# A nanobody on the helical face of a Fulvimarina pelagi proteophosphoglycan

The surface this nanobody covers is built around two helices of a proteophosphoglycan from Fulvimarina pelagi. One is rich in alanine and carries a glutamate near its end. The other presents leucines and a serine, with arginines at the edges. Nothing here comes from the bench: the structures and the effects on binding are all computed.

Target sequence: MMNDTNRTDSAGLAALAARAEGASATGAPVERWNPPYCGKIDMRIARDGRWFYQGSPIERPSLVRLFASVLKVEGDGETYLVTPVEKLIITVEDAHFIAVEVARHLEGEEPALTFRTNIGDLVTAGPDHAIELPDVLDDAFTPYLLVRAGLRAKLSRPVAMEVAEWLEKDADGIFLRSGGVRFAGPKGGLADE

Starting nanobody: QVQLQESGGGLVQPGGSLRLSCTASESNFILYLMGWYRQISGKERELVARIYSEDDSTDYSDSVKGRFTITRDNTKNTVYLQMNSLKRGDTAVYYCNALIDYDDRISRIWGQGTQVTVSS

Folding the sequences together gives this model.
Amino acid sequence: MMNDTNRTDSAGLAALAARAEGASATGAPVERWNPPYCGKIDMRIARDGRWFYQGSPIERPSLVRLFASVLKVEGDGETYLVTPVEKLIITVEDAHFIAVEVARHLEGEEPALTFRTNIGDLVTAGPDHAIELPDVLDDAFTPYLLVRAGLRAKLSRPVAMEVAEWLEKDADGIFLRSGGVRFAGPKGGLADE
Amino acid sequence: QVQLQESGGGLVQPGGSLRLSCTASESNFILYLMGWYRQISGKERELVARIYSEDDSTDYSDSVKGRFTITRDNTKNTVYLQMNSLKRGDTAVYYCNALIDYDDRISRIWGQGTQVTVSS
């Protein structure tokens, strides 16, 4: 349901926060919900990771975290705010999050890359959190990290540069290791060329 | 911790009026909305009215529209429910509710409830 009977009386950011809080408080994973589509709302995640509602920035970190907790990407490629009873399309210009820091740790001889997002999530690339390396290794090297529910973090430029320094190469091409997983990079020995 | 304190309930005859009030115990939080739910005996809790701090817009259930008025005192973190033309079907426990941001955490809080009884 995009509107209830008094939507104009309750259409502000606080009303949207109330709907998101109700959904988040259930504790259920948003992936389990398949509610009816109730329209598109004027919420936007900009390329730099800032959030806007009706053209105004959402500056409170708690609000951004609340709305993020009820996001889902569906098979149509759209990003939805999801409750058990409705889903609403929002605009995402690039990625849902920005990875703003990375640390590399060794667990024995196995590397693990842990990223921090712009909203404070810590995510280790591995079996549950794939990292998508670009097909081409050039100046616009911009990997993406799967966070959850189809939501991705774009690596910031400094983080992408750190990751690029940890790329490895063998006869099959360029790759990144993290969390016991080998993530394929550009094919065919592009780094040698 | 933020707590809500309701007052103003009681016994009233059909056609009468009551005014409920609800005050938050602290002021070190951001308020998104305050409002009233009620629980009629044997039924689930239902929205009665709420007011949004952002723009003072309001929501009312259809059963109370035109009879009840919700207002807010911005200086005291207090919300009022003016209940006019009361009917026997308005008999319920009325609960204050708020959605707040306290210490960078959004949560919903509830009062303990106040009884309203409409009886001749």
């Amino acid at each position: 349901m995009m509107n209830d009977t008094n939507r104009t009386d309750s259409a502000g950011l606080a009303a949207l926060a109330a709907r998101a809080e109700g959904a988040s408080a259930t504790g259920a994973p948003v992936e389990r919900w398949n509610p009816p589509y109730c329209g598109k709302i004027d919420m936007r995640i900009a390329r730099d990771g800032r959030w806007f509602y009706q053209g105004s920035p959402i500056e409170r970190p708690s609000l951004v975290r609340l709305f993020a907790s009820v996001l889902k990407v569906e098979g149509d490629g759209e990003t939805y705010l999801v409750t058990p009873v409705e889903k609403l399309i929002i605009t995402v210009e690039d990625a849902h999050f920005i990875a703003v820091e990375v640390a590399r740790h060794l667990e024995g001889e196995e590397p693990a890359l842990t990223f921090r997002t712009n909203i404070g999530d810590l995510v280790t690339a591995g079996p549950d959190h794939a990292i998508e390396l670009p097909d081409v290794l050039d100046d616009a090297f911009t990997p993406y990290l799967l966070v959850r529910a189809g939501l991705r973090a774009k690596l910031s430029r400094p983080v992408a540069m750190e990751v690029a320094e940890w790329l490895e190469k063998d006869a099959d091409g360029i790759f990144l290791r993290s969390g016991g997983v080998r993530f394929a990079g550009p094919k065919g020995g592009l780094a040698d060329e | 911790q933020v707590q809500l304190q309701e007052s103003g309930g009681g016994l009233v005859q059909p056609g009468g009026s009551l005014r409920l009030s609800c005050t938050a115990s602290e002021s070190n939080f951001i308020l998104y909305l305050m409002g009233w739910y009620r629980q009629i005996s044997g039924k689930e809790r239902e929205l009665v009215a709420r007011i949004y701090s952002e723009d003072d817009s309001t929501d009312y259930s259809d059963s109370v529209k035109g009879r009840f008025t919700i207002t807010r005192d911005n200086t005291k973190n207090t919300v009022y429910l003016q209940m006019n033309s009361l009917k026997r079907g308005d008999t319920a426990v009325y609960y204050c509710n708020a959605l707040i941001d306290y210490d960078d955490r959004i949560s919903r809080i509830w009062g303990q409830g106040t009884q309203v009884t409409v009886s001749s």

Residues are numbered sequentially along each chain, with no antibody numbering scheme. Target residues are labelled as such, and all others belong to the binder. Each design is made from the running best and compared with it.

## The end of the alanine-rich helix

The first design makes the replacement R108Q in CDR3, where the arginine forms a salt bridge with target E21. With R108Q, the binder is predicted to hold the target more firmly, and this becomes the running best. The glutamine rests against target E21 and hydrogen-bonds both to it and to the backbone of target A18. A shorter, neutral amide may simply fit here better than a long cation. CDR2 also rearranges its contacts: E54 leaves the backbone of target L13 and A14 for target S10, and D55 reaches the backbone of target T8.

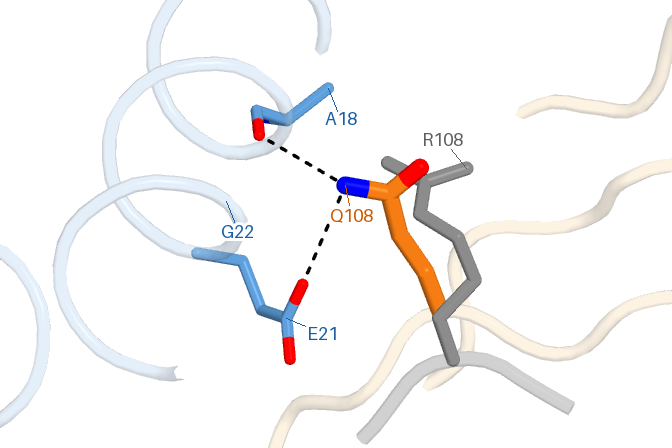
R108Q beside target A18, E21 and G22, with the old side chain in gray, the new one in orange and target residues in blue. Here and below, any dashes link polar atoms that lie close in one sampled model; the text goes by what most predictions agree on, which may be fewer bonds.

## The CDR1 edge and the alanine patch

The next design pairs I30Y with Y52F. I30 in CDR1 lies against target R60, while Y52 in CDR2 covers target R7, A11, A14 and A15. The predicted affinity improves, and both replacements are carried forward. Each new ring keeps its predecessor's partners, so the contacts do not explain the gain. Tyrosine could offer the arginine a broader face, and phenylalanine spares the alanine patch a hydroxyl, but their contributions cannot be separated.

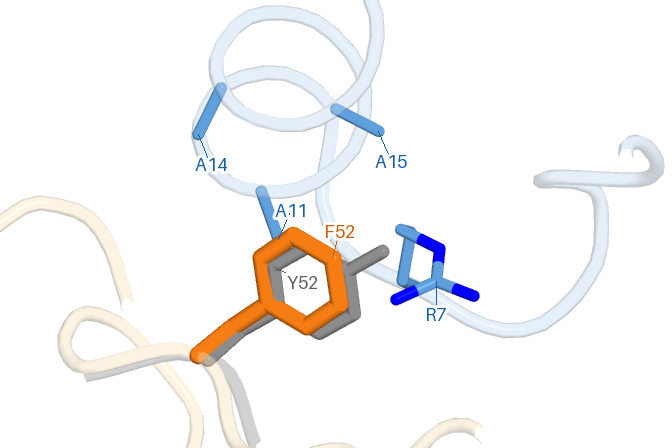
Y52F with target R7, A11, A14 and A15.

Y30K replaces the ring on target R60, and the accompanying R105K changes a CDR3 residue that only grazes target S62. This variant's affinity is estimated to be far lower than that of the running best. No reliable binding arrangement emerges. Repulsion between K30 and target R60 is a plausible cause, although R105K may contribute.

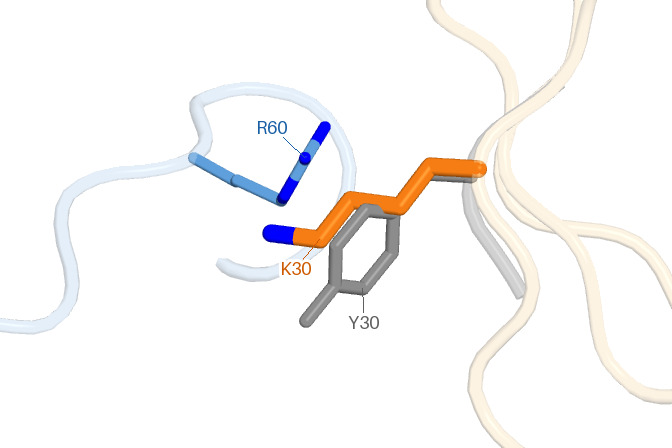
Y30K near target R60, with the variant laid onto the earlier design's pose.

L99F acts alone on the CDR3 leucine that sits against target A17, A18 and E21. Its computed affinity appears to be much lower than that of the running best. Phenylalanine touches the same residues, but Q108 loses its hydrogen bond to the backbone of target A18, and D55 loses one to target T8. I suspect that the larger, rigid ring fits poorly and nudges the binder out of place.

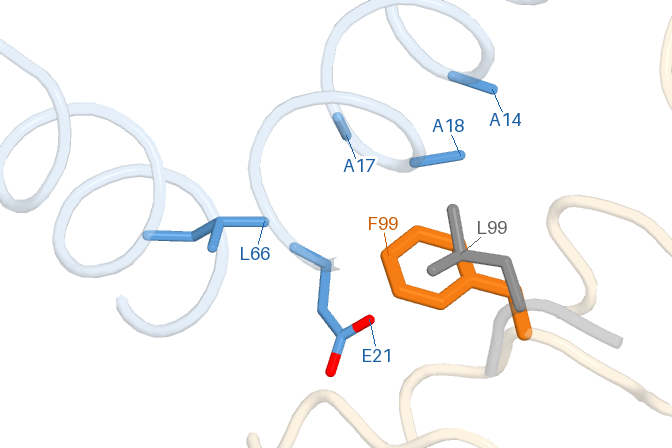
L99F among target A14, A17, A18, E21 and L66.

Y30L with L99G exchanges the ring on target R60 for leucine and removes the side chain covering target A17, A18 and E21. The modelled complex is likely far looser than with the running best, and the binder finds no convincing position. Glycine would leave a gap over the helix and make CDR3 more flexible, though the loss of Y30 may matter too.

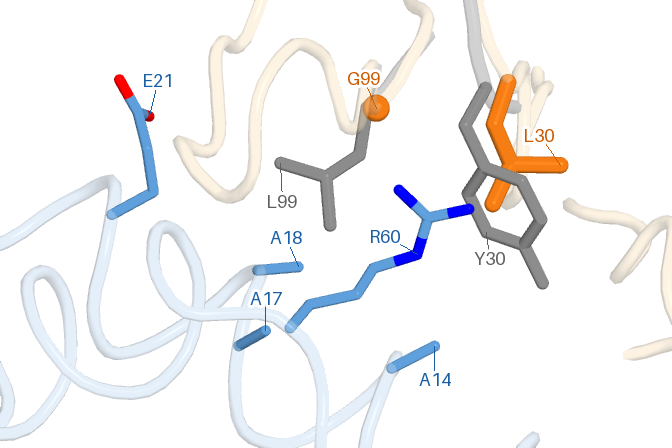
L99G and Y30L with target A14, A17, A18, E21 and R60, the variant superposed on the earlier pose.

In Y32K with S57R, the outgoing CDR1 tyrosine contacts target A14 and R60, and the CDR2 serine hydrogen-bonds to target R7. With these replacements, the binder is expected to hold the target much less firmly. The pose is too uncertain to read contacts from. Each replacement puts a positive charge near a target arginine, so either could be responsible.

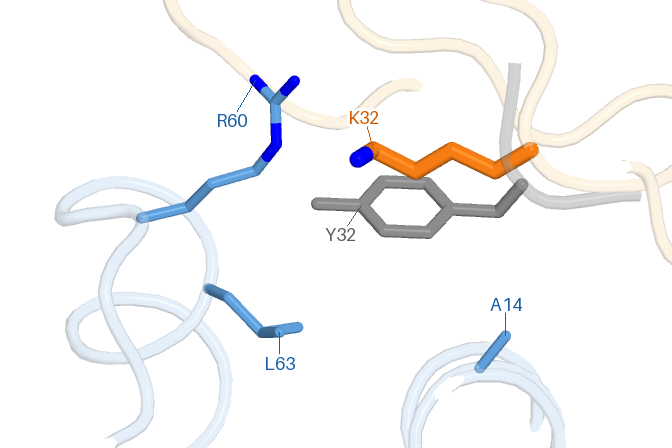
Y32K near target A14, R60 and L63, with the variant placed on the earlier pose.

## CDR3 across the two helices

D103R changes a residue with no consistent target contact, while its partner I106V trims the side chain lying on target S62, L63 and L66. Predicted affinity is improved, and the pair joins the running best. Valine keeps the same neighbors, R103 also makes no lasting contact, and over in CDR2 the backbone of T58 gains a hydrogen bond to target R7. The smaller side chain might let the binder settle more closely, but an indirect effect of R103 is also possible.

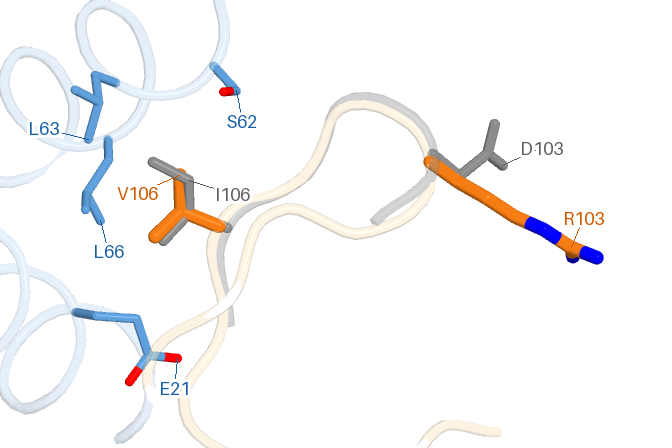
I106V and D103R, shown with target E21, S62, L63 and L66.

Y30I restores the original residue against target R60, and Q108V replaces the glutamine that hydrogen-bonds to target A18 and E21. The variant's affinity is estimated to fall far below that of the running best. I30 still touches target R60 and V108 still touches target E21, but the hydrogen bonds at position 108 vanish. Y32, D55 and S57 also lose contacts. Since valine has no polar group to offer, those missing bonds are a reasonable suspect, alongside the loss of the ring.

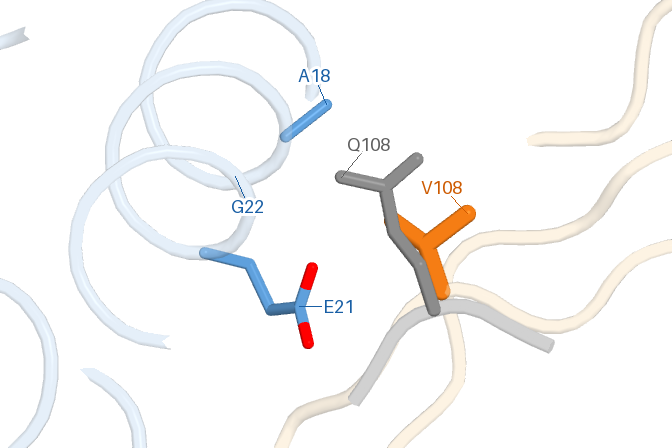
Q108V with target A18, E21 and G22.

## The aromatic contacts and the central leucine

F52L and T58V both alter CDR2. F52 spans target R7, A11, A14 and A15, and T58 hydrogen-bonds to target D4 and, through its backbone, to target R7. Judging by the prediction, affinity is lower than for the running best. Leucine retains only target A14, valine makes no stable contact, and E54 and D55 lose their contacts with target S10 and T8. Reduced coverage and the missing threonine hydroxyl could both loosen this side of the interface.

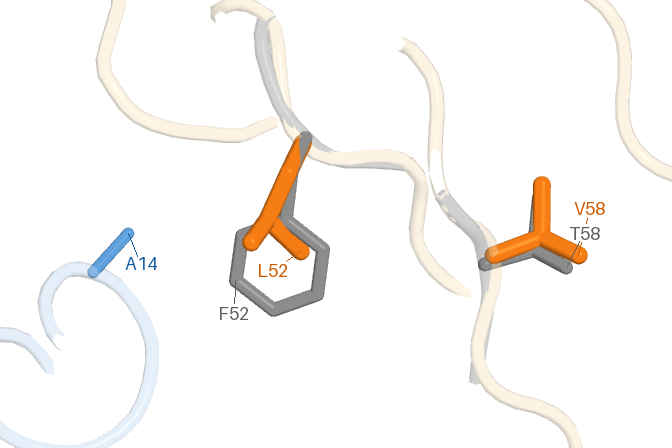
F52L and T58V with target A14, the old binder laid onto the new pose.

Y30T again replaces the ring on target R60, this time with S107L at a position that scarcely reaches target E21. The predicted complex is likely looser than with the running best. Threonine touches target R60 and even hydrogen-bonds to it, while L107 stays peripheral and the backbone of Q108 loses its bond to target E21. The new hydrogen bond may be poor compensation for a ring, or L107 may disturb its neighbor.

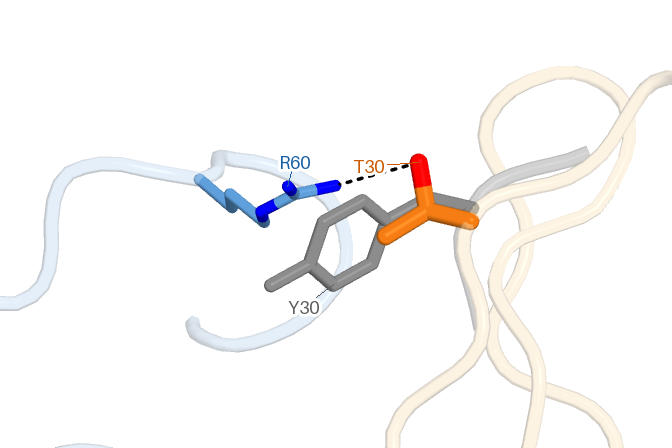
Y30T beside target R60.

L99E is a single replacement of the leucine on target A17, A18 and E21. With it, the binder is predicted to hold the target far less firmly, and no dependable pose is found. A carboxylate here would face alanine methyl groups and the like charge of target E21. Taken with the phenylalanine and glycine variants, this suggests that the site needs both a nonpolar side chain and the right size.

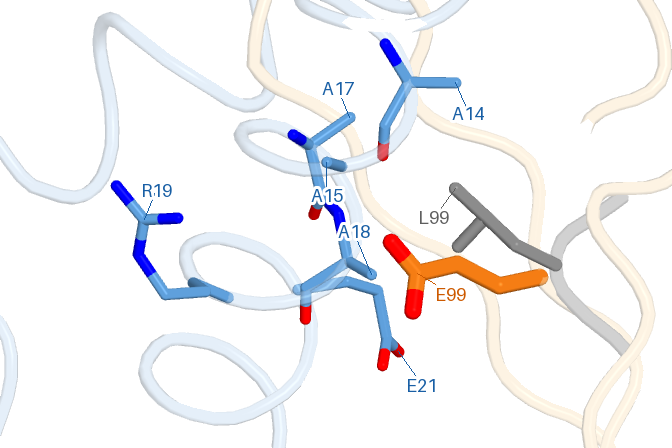
L99E with target A14, A15, A17, A18, R19 and E21, the variant overlaid on the earlier pose.

Y32S and V106R change residues that share a neighbor: Y32 now lies on target A14, R60 and L63, and V106 on target S62, L63 and L66. The expected affinity is severely compromised, and the model cannot place the binder with confidence. Serine would uncover nonpolar surface, while arginine would push a bulky charge against the target leucines. Either might be enough.

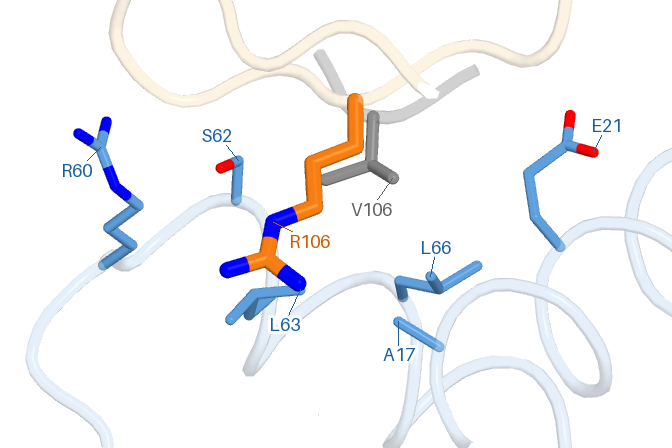
V106R with target A17, E21, R60, S62, L63 and L66, the variant set onto the earlier pose.

Y32F removes the hydroxyl from the ring on target A14, R60 and L63, while L33M changes a residue that just brushes target A14 and A18. Affinity is estimated to be close to that of the running best, which stays in place. F32 keeps all of the tyrosine's partners, M33 remains marginal, and D101 adds a close contact with target R60. The ring seems to do the work at position 32, with the hydroxyl dispensable.

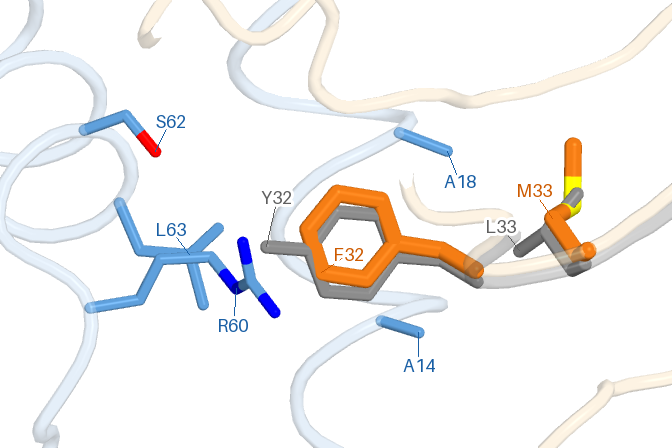
Y32F and L33M with target A14, A18, R60, S62 and L63.

## CDR2 and the target's N-terminal loop

F52V shrinks the side chain covering target R7, A11, A14 and A15, and comes with S107N at the fringe of target E21. The modelled affinity appears lower than that of the running best. Valine reaches only target A11, Y32 loses target A14, and D55 no longer hydrogen-bonds to target T8. N107 remains at the fringe, which makes the lost ring the likelier cause.

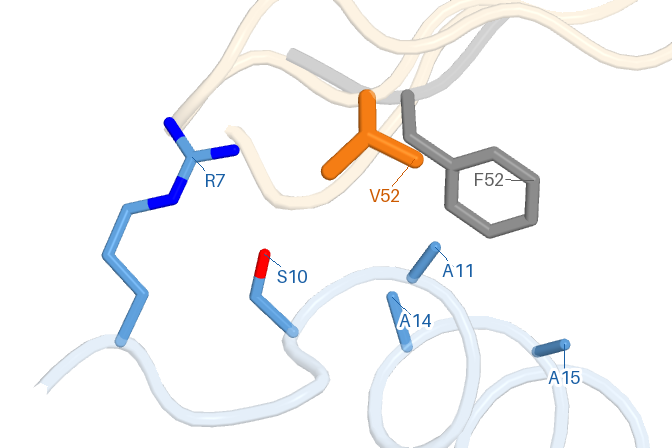
F52V with target R7, S10, A11, A14 and A15.

Y30D with F52A replaces both the ring on target R60 and the ring over target R7 and the alanine patch. The computed complex is likely much looser than with the running best. D30 does form a salt bridge with target R60, but A52 touches only target A11, and Y32, E54 and D55 each lose a contact. Apparently a complementary charge cannot make up for this much lost aromatic surface.

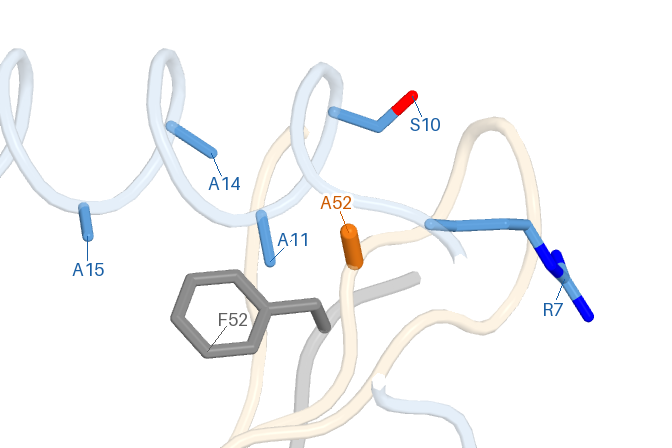
F52A with target R7, S10, A11, A14 and A15.

D59T replaces the aspartate that forms a salt bridge with target R7, and S107E puts an acid at the position skirting target E21. With this pair, the binder is predicted to hold the target less firmly. Threonine keeps a hydrogen bond to target R7, but F52 loses that arginine and D55 loses part of its contact with target T8. The salt bridge may help position target R7, although E107, despite its minimal contact, could also repel target E21.

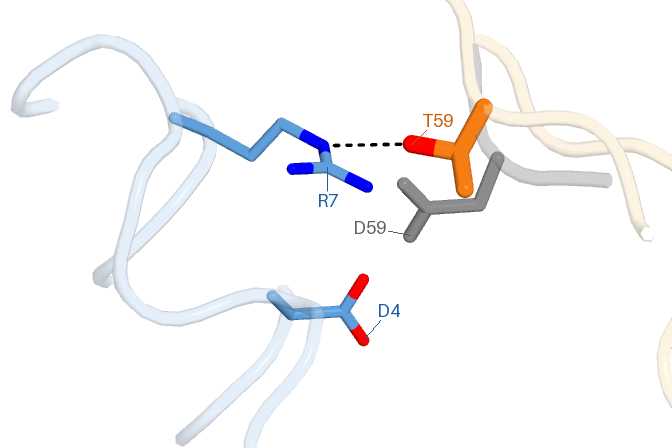
D59T with target D4 and R7.

D55A removes a side chain that nestles against target T8 and hydrogen-bonds to its hydroxyl and backbone. It comes with R105D, at a position just within reach of target S62. Predicted affinity is compromised. Alanine contacts target A11 instead, D105 stays marginal, and S57 and T58 lose their hydrogen bonds to target R7. The CDR2 bonds seem to support one another, though the charge reversal at 105 cannot be excluded as a cause.

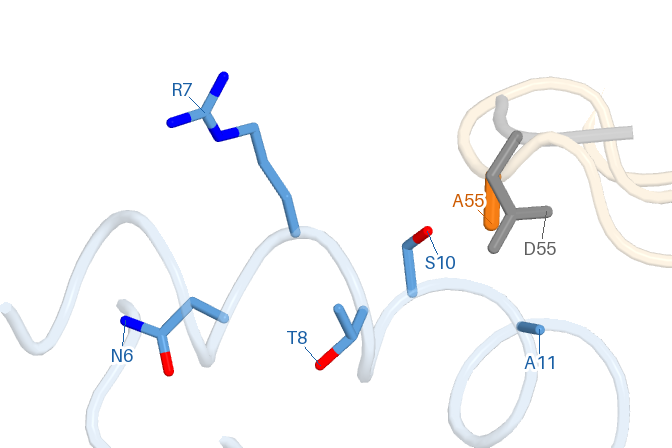
D55A with target N6, R7, T8, S10 and A11.

## What the target wants from a binder

The best design overall is the one completed by D103R and I106V, which also carries R108Q, I30Y and Y52F. It is predicted to bind far better than the starting nanobody, with a confidently modelled interface.

Final sequence: QVQLQESGGGLVQPGGSLRLSCTASESNFYLYLMGWYRQISGKERELVARIFSEDDSTDYSDSVKGRFTITRDNTKNTVYLQMNSLKRGDTAVYYCNALIDYRDRVSQIWGQGTQVTVSS

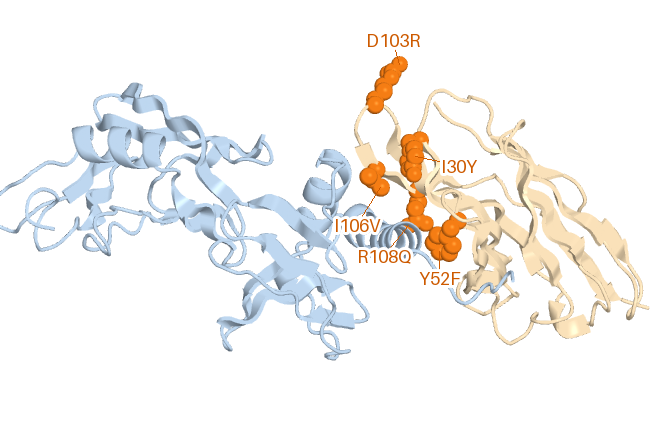
The whole final complex, with the target in pale blue, the binder in pale orange and side chains that differ from the start as orange spheres.

The predictions favor a nonpolar center of the right shape. The clearest case is leucine at 99, over target A17 and A18, where both a larger ring and an acid fare badly on their own. Paired replacements point to phenylalanine at 52 across the alanine patch, tyrosine or phenylalanine at 32, tyrosine at 30 against target R60, and a compact valine at 106 on target L63 and L66.

Around that center, they favor well-placed polar groups. Glutamine at 108 suits target A18 and E21 better than arginine does. D55, S57, T58 and D59 together engage target D4, R7 and T8. D101 and D104 pair with target R60 and R65, although neither is tested by replacement.

The predictions argue against shrinking the aromatic side chains, putting charges on the nonpolar patches, placing positive residues next to the target's arginines, and stripping polar groups from CDR2 or position 108. A new salt bridge or hydrogen bond is not enough to rescue the designs here that give up close nonpolar contact.